# Binding a helical face of an SGNH esterase

A phenylalanine stands out on one helical face of an SGNH hydrolase-type esterase domain-containing protein from Microbacteriaceae. Around its ring lie valines, histidines and a scatter of charged side chains. This face is the site for a 64-residue minibinder.

Target sequence: MSDTETPRPDSAPDGPLLLLGDSLTEGGPWQEAFPDREVVNAGRSGDTTADIAARLEEVVAARPAAVVLMAGTNESRRATVEQVVRGLEDILFQLRHELPDARLVVASVLPRERERADWIREVNIHVRQFAPTVKAEFLDLWPVFAEEDGELRAEYTPDRLHLTEAGYAAWAGELRTLLEPQA

Starting binder: MREFLKQYEGKKLLSVFPPILYYVADNVKTEEELEEFLKIFKELFTEDIEWYVEKLRIIFEIVR

The two are predicted to dock like this:
Amino acid sequence: MSDTETPRPDSAPDGPLLLLGDSLTEGGPWQEAFPDREVVNAGRSGDTTADIAARLEEVVAARPAAVVLMAGTNESRRATVEQVVRGLEDILFQLRHELPDARLVVASVLPRERERADWIREVNIHVRQFAPTVKAEFLDLWPVFAEEDGELRAEYTPDRLHLTEAGYAAWAGELRTLLEPQA
Amino acid sequence: MREFLKQYEGKKLLSVFPPILYYVADNVKTEEELEEFLKIFKELFTEDIEWYVEKLRIIFEIVR
Repeated sequence: MSDTETPRPDSAPDGPLLLLGDSLTEGGPWQEAFPDREVVNAGRSGDTTADIAARLEEVVAARPAAVVLMAGTNESRRATVEQVVRGLEDILFQLRHELPDARLVVASVLPRERERADWIREVNIHVRQFAPTVKAEFLDLWPVFAEEDGELRAEYTPDRLHLTEAGYAAWAGELRTLLEPQA
Repeated sequence: MREFLKQYEGKKLLSVFPPILYYVADNVKTEEELEEFLKIFKELFTEDIEWYVEKLRIIFEIVR
């Protein structure tokens, strides 16, 4: 018999927690952050939203209990807001269609240089509004990572893009709070 | 259907798409209704709509 215990209302089936994204995801110490469950790090350096969309078969094949998506950073200099938002929404639509029972979380695009903040915030506004339509949750990382002017907080980055160990701890902490409310 | 969609005519689809998705999820129950909705949608929104049409079909399937 498959697992017969009824999970809590916000629980997912017994499958891995899958982190999907680009180099920011790839660089995270996710298994250490979630030692009590199986973690799949599906981050890939340089991936745009189109690159991620092209490899969703392997994400689905992993049969994840939860997928956490963070992407869009690599498009921030050359794509329009609409192009990135449509890319993120494509991924979420396909994931929900192929994984009807998985927990889907989309994280805000992280701040970078303050000159990019308006573009990034506009992407995040649209993605936040979209997420409930496919029963995905939005993880708002912006307040944790951004200075008032939208600059990525210096303690979290050596170069206004990549994260320090403290930055990953903060991200993992916010994610744990979302995934394990009352734990 | 038509009255609902006309309120968004001339607006950027990116900005108004979530309420259109919600309308389909809540109000479009049959394939015939979906095809009628899509016909009106295509009449009122004319550029670069194939992505949006595909997503309206997907949301119809998801919420059943």

All structures here are computed, and every verdict on binding comes from prediction rather than measurement. Each variant is compared with its parent, the best design so far. Substitutions are always in the binder, and the phenylalanine is the target's F93.

## The binder's fourth helix

The starting design has no reliable placement on the target, so its residues have no known partners. W51M exchanges an indole in helix 4 for a flexible thioether. Predicted affinity decreases. The placement stays uncertain, leaving no contacts to explain why.

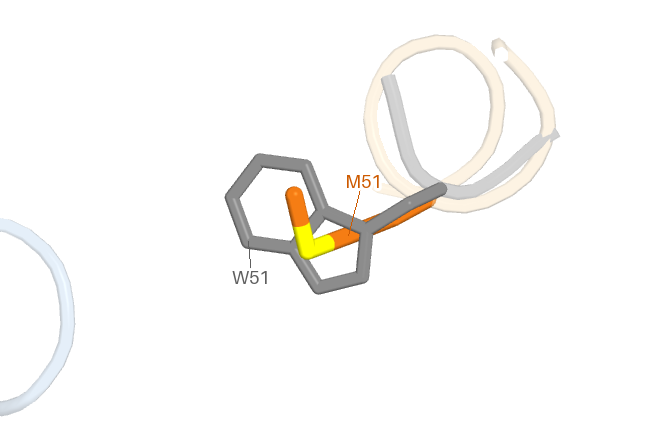
W51M, with the old binder laid onto the new pose, the old side chain gray and the new one orange; target residues, blue in close-ups, are too distant to be drawn here. In every panel, a dashed line is a polar contact in that particular model; some don't hold up in repeat predictions, and the text doesn't count them.

W51F keeps an aromatic ring at the same position, but a smaller one without the indole NH. This is also expected to hurt. The pose remains unsettled, though the two results together suggest that tryptophan's size or hydrogen bonding matters.

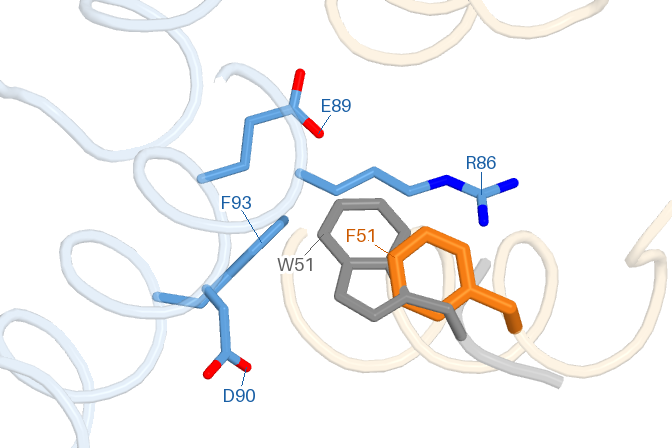
W51F with target R86, E89, D90 and F93.

I58L moves a side-chain branch one carbon farther from the backbone, at another helix 4 position with no established partner. Predicted affinity increases sharply, and this variant becomes the parent. The binder now has a credible pose, with L58 against target F93 and H97. Leucine may fit these rings better, and it generally favors helices more than isoleucine does.

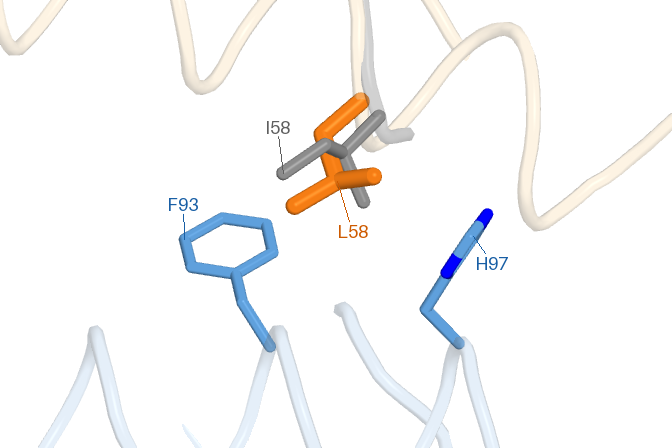
I58L with target F93 and H97.

In this parent, K55 forms a salt bridge with target D90 and leans on F93. K55R keeps the positive charge, yet is predicted to be very harmful. The pose becomes uncertain, perhaps because a bulky guanidinium cannot reproduce lysine's fit between the acid and the ring.

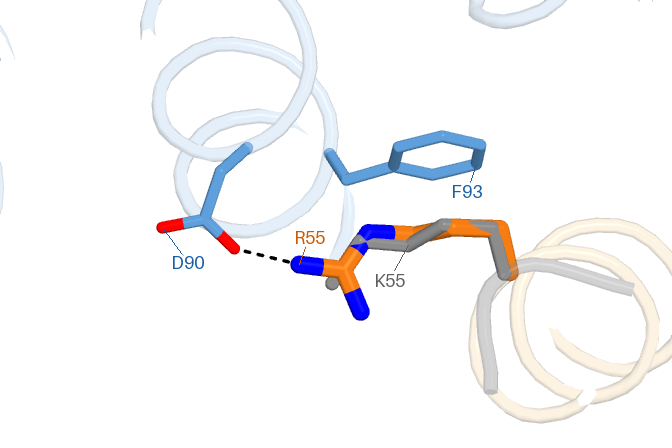
K55R with target D90 and F93.

## The second helix and the acidic loop position

Binder L14, in helix 2, nestles against target E82, V85 and H126. L14F+K55M enlarges it while removing the charge that pairs with D90. Predicted affinity is much lower, and the binder has no dependable placement. Crowding at 14, the missing salt bridge, or both could be responsible.

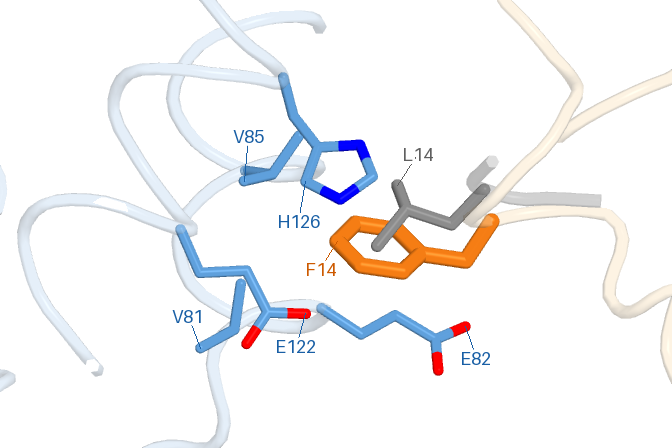
L14F, from L14F+K55M, with target V81, E82, V85, E122 and H126.

L21M alters a helix 2 leucine that touches target F93, F130 and T133. The substitution is expected to hurt badly. No trustworthy pose remains, which suggests that this largely nonpolar patch needs leucine's branched shape as well as its hydrophobicity.

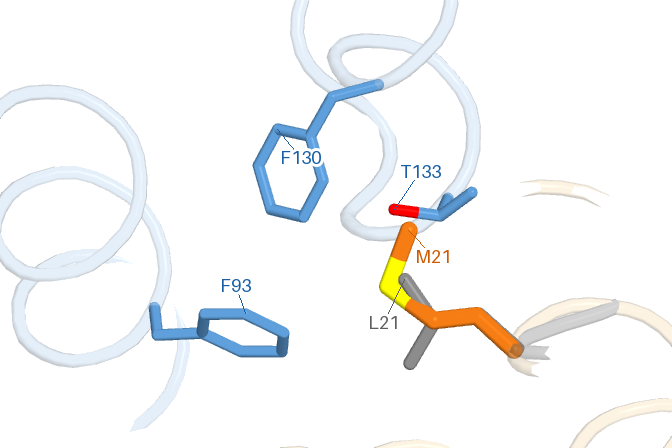
L21M, with the variant laid onto the earlier design's pose, beside target F93, F130 and T133.

L14F+D48W combines the larger ring beside V85 with replacement of a loop aspartate that forms a salt bridge to target R86. Predicted affinity falls steeply, and the pose is again unresolved. Both variants containing L14F also remove a salt bridge, so neither isolates the phenylalanine's effect.

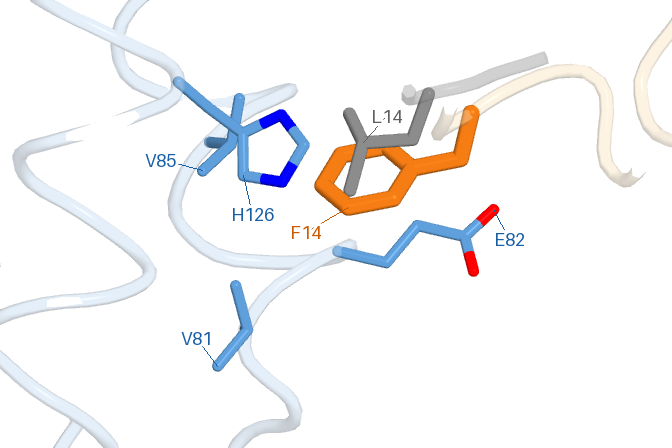
L14F, from L14F+D48W, with target V81, E82, V85 and H126.

S15D+V24I changes the fringe of helix 2, where S15 only grazes target H126 and V24 has no lasting partner. The pair is predicted to be very helpful, and both substitutions pass into the new parent. D15 still just brushes H126 and I24 still lacks a steady contact, but binder F17 now meets F93. A subtle reseating of the helix is possible, though the contacts cannot assign credit to either substitution.

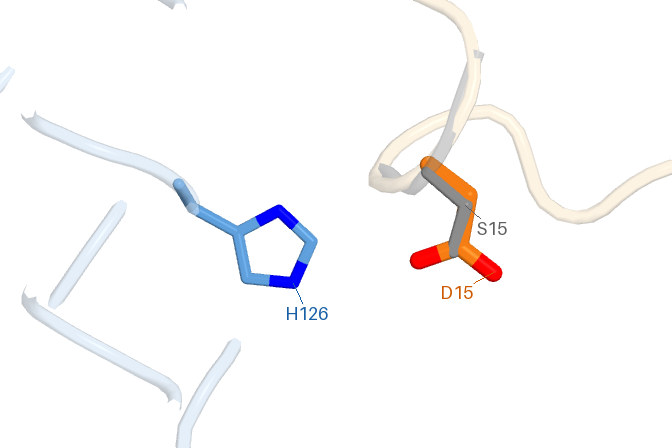
S15D, from S15D+V24I, with target H126.

D48E lengthens the loop acid, which pairs with target R86 while lying near the like-charged E82. Predicted affinity is far lower. E48 holds no steady target contact, and F17 leaves F93. The salt bridge seems to depend on aspartate's short reach, since charge alone does not preserve it.

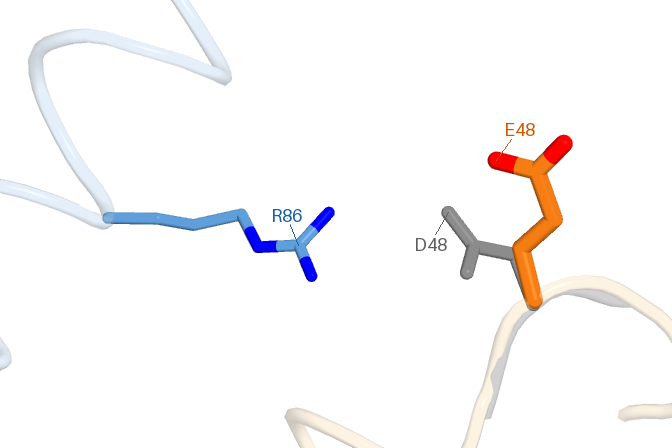
D48E with target R86.

## Around the target's F93, H97 and T133

L58F puts an aromatic ring where leucine rests against target F93 and H97. It is predicted to be strongly harmful. The binder can no longer be placed reliably, possibly because a rigid ring is too bulky for this space.

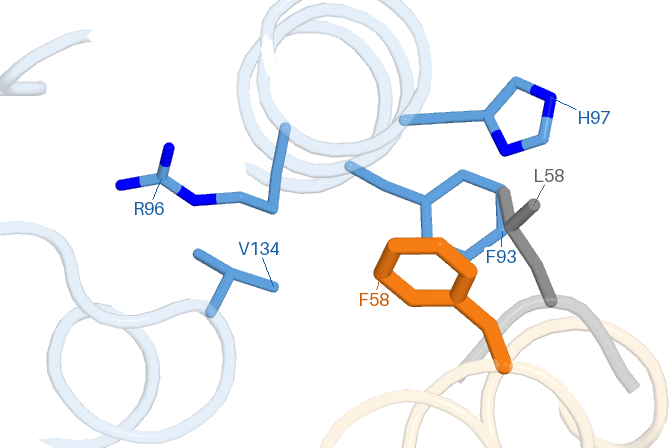
L58F with target F93, R96, H97 and V134.

L58M offers the same two target rings an unbranched chain. Predicted affinity decreases, though less severely. M58 reaches both F93 and H97, so the identity of its partners does not explain the loss. Its flexibility may make for a looser fit.

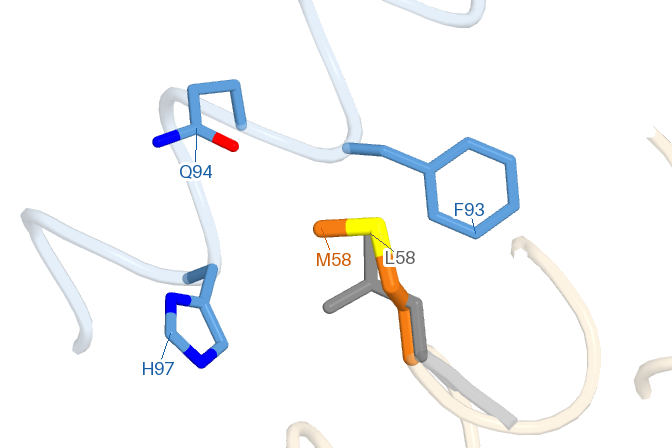
L58M with target F93, Q94 and H97.

Binder P18, in helix 2, sits against target Q129. P18H is expected to hurt considerably. H18 keeps that contact and adds hydrogen bonds to the Q129 backbone and to T133, while binder Y52 gains contact with R86 and K55 with D90. However, F17 loses F93, and binder Y22 loses P132 and T133. The histidine probably shifts the binder, costing more in packing than the new bonds return.

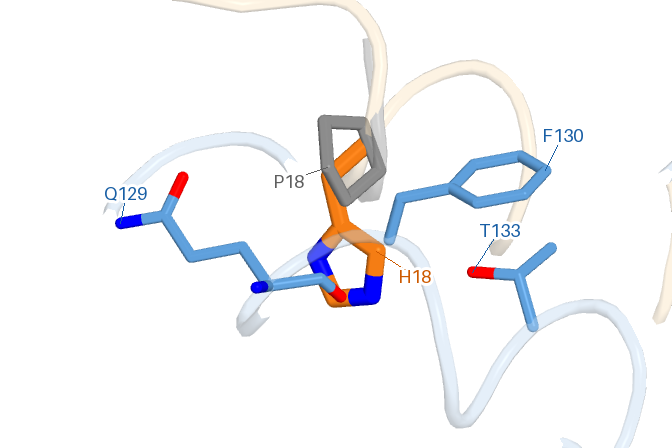
P18H with target Q129, F130 and T133.

L58D places a short, charged side chain where leucine meets F93 and H97. Predicted affinity drops markedly. D58 touches F93 but misses H97, and F17 slips off F93. A carboxylate is probably costly to shield from water here. Taken together, the five residues seen at 58 point to a need for both nonpolar character and leucine's particular shape.

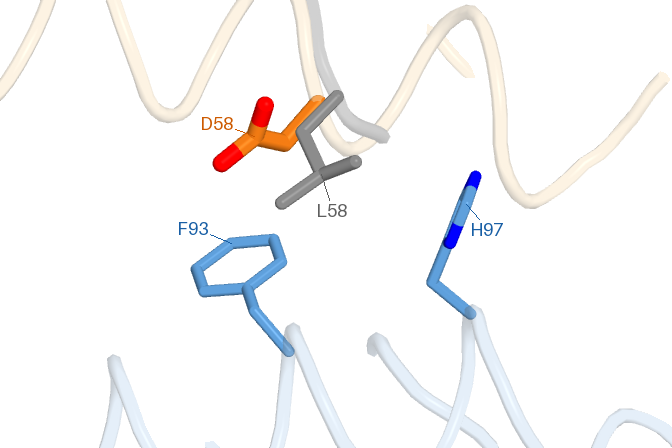
L58D with target F93 and H97.

Next door, I59F enlarges a side chain whose only target partner is F93. Predicted affinity is much higher, and the substitution is carried forward. F59 keeps F93 and extends to T133 and V134. Elsewhere, F17 gains E89 while Y22 loses P132. The ring likely fills space that isoleucine leaves open, so neighboring positions can have quite different tolerances for bulk.

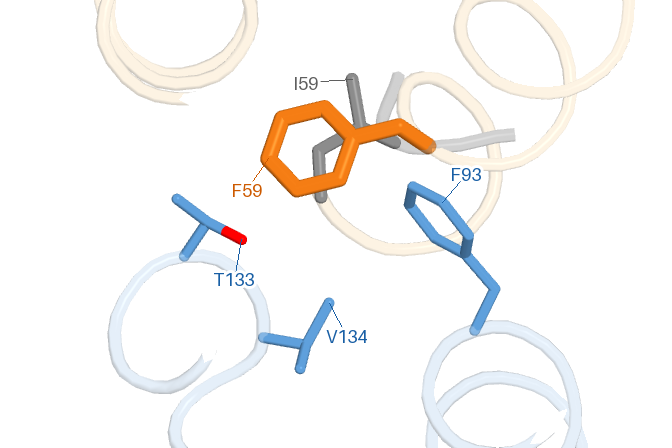
I59F with target F93, T133 and V134.

## The borders of the aromatic patch

D15E+K55A lengthens the acid that skims target H126 and trims the lysine that contacts D90 and F93. The combination is predicted to be harmful. E15 now approaches the target's like-charged E122. A55 still touches F93 but cannot form the salt bridge, and binder W51 loses both its hydrogen bond and its packing with D90. Repulsion and a weaker hold on D90 are both plausible causes, and this variant cannot separate them.

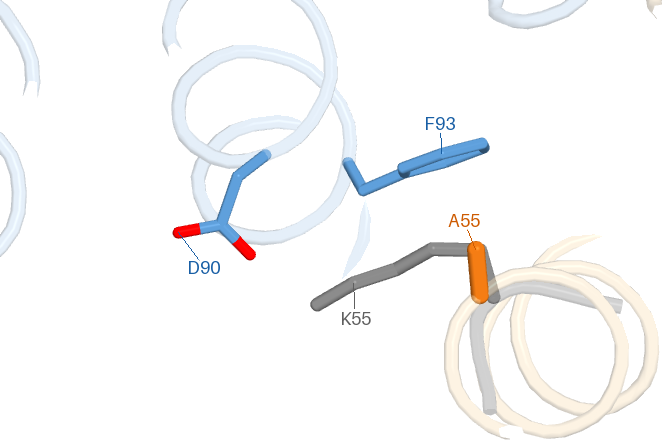
K55A, from D15E+K55A, with target D90 and F93.

I62M changes a helix 4 residue lying against target F93, R96 and H97. Predicted affinity is lower. M62 retains all three partners, but F17 loses E89 and F59 loses V134. The branched isoleucine may help seat the binder so that those other contacts can form.

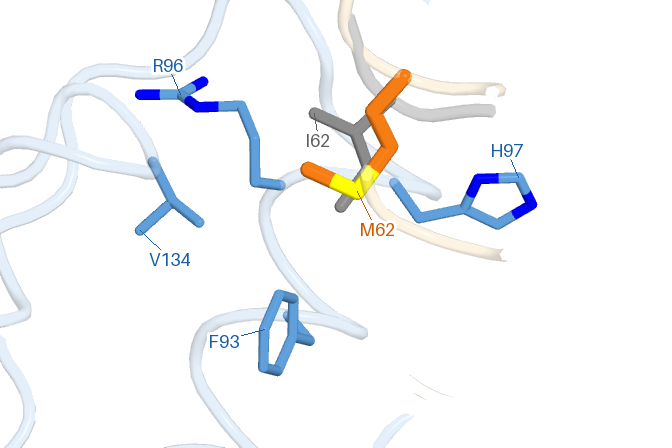
I62M with target F93, R96, H97 and V134.

## What this face asks of a binder

The best design overall carries S15D+V24I+I58L+I59F. Its modelled interface is confident, and its predicted affinity is far higher than that of the starting design.

Final binder: MREFLKQYEGKKLLDVFPPILYYIADNVKTEEELEEFLKIFKELFTEDIEWYVEKLRLFFEIVR

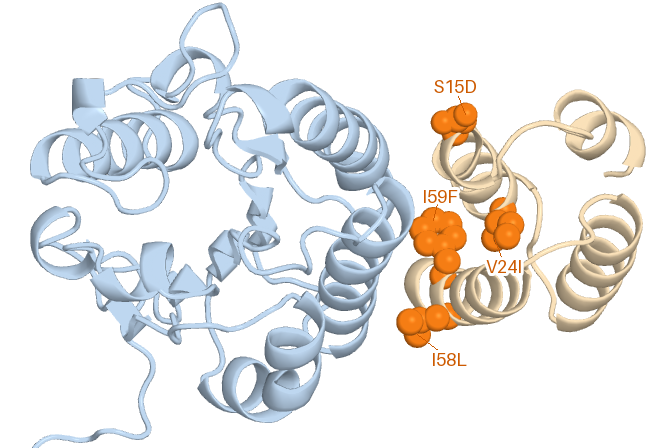
The whole final complex, with the target pale blue, the binder pale orange and the side chains that differ from the start as orange spheres.

The predictions favor a closely fitted, largely nonpolar collar around target F93, built from binder F17, L21, K55, L58, F59 and I62. Shape matters within it: leucine is preferred at 21 and 58, isoleucine at 62, and an aromatic ring at 59, where it can reach T133 and V134. Along helix 2, L14 covers V85, the compact P18 meets Q129, and Y22 touches T133. D15 and I24 are supported only as a pair.

On the charged side, the models favor a short acid at 48 for target R86, lysine at 55 for D90, and tryptophan at 51, which lies across R86, E89 and D90 and hydrogen-bonds to D90. Binder Y52 adds a hydrogen bond to E82.

The predictions argue against methionine in place of the branched residues at 21, 58 and 62, against a ring or an acid at 58, and against larger versions of the charged residues at 48 and 55. They also disfavor histidine at 18, whose extra hydrogen bonds come with lost packing.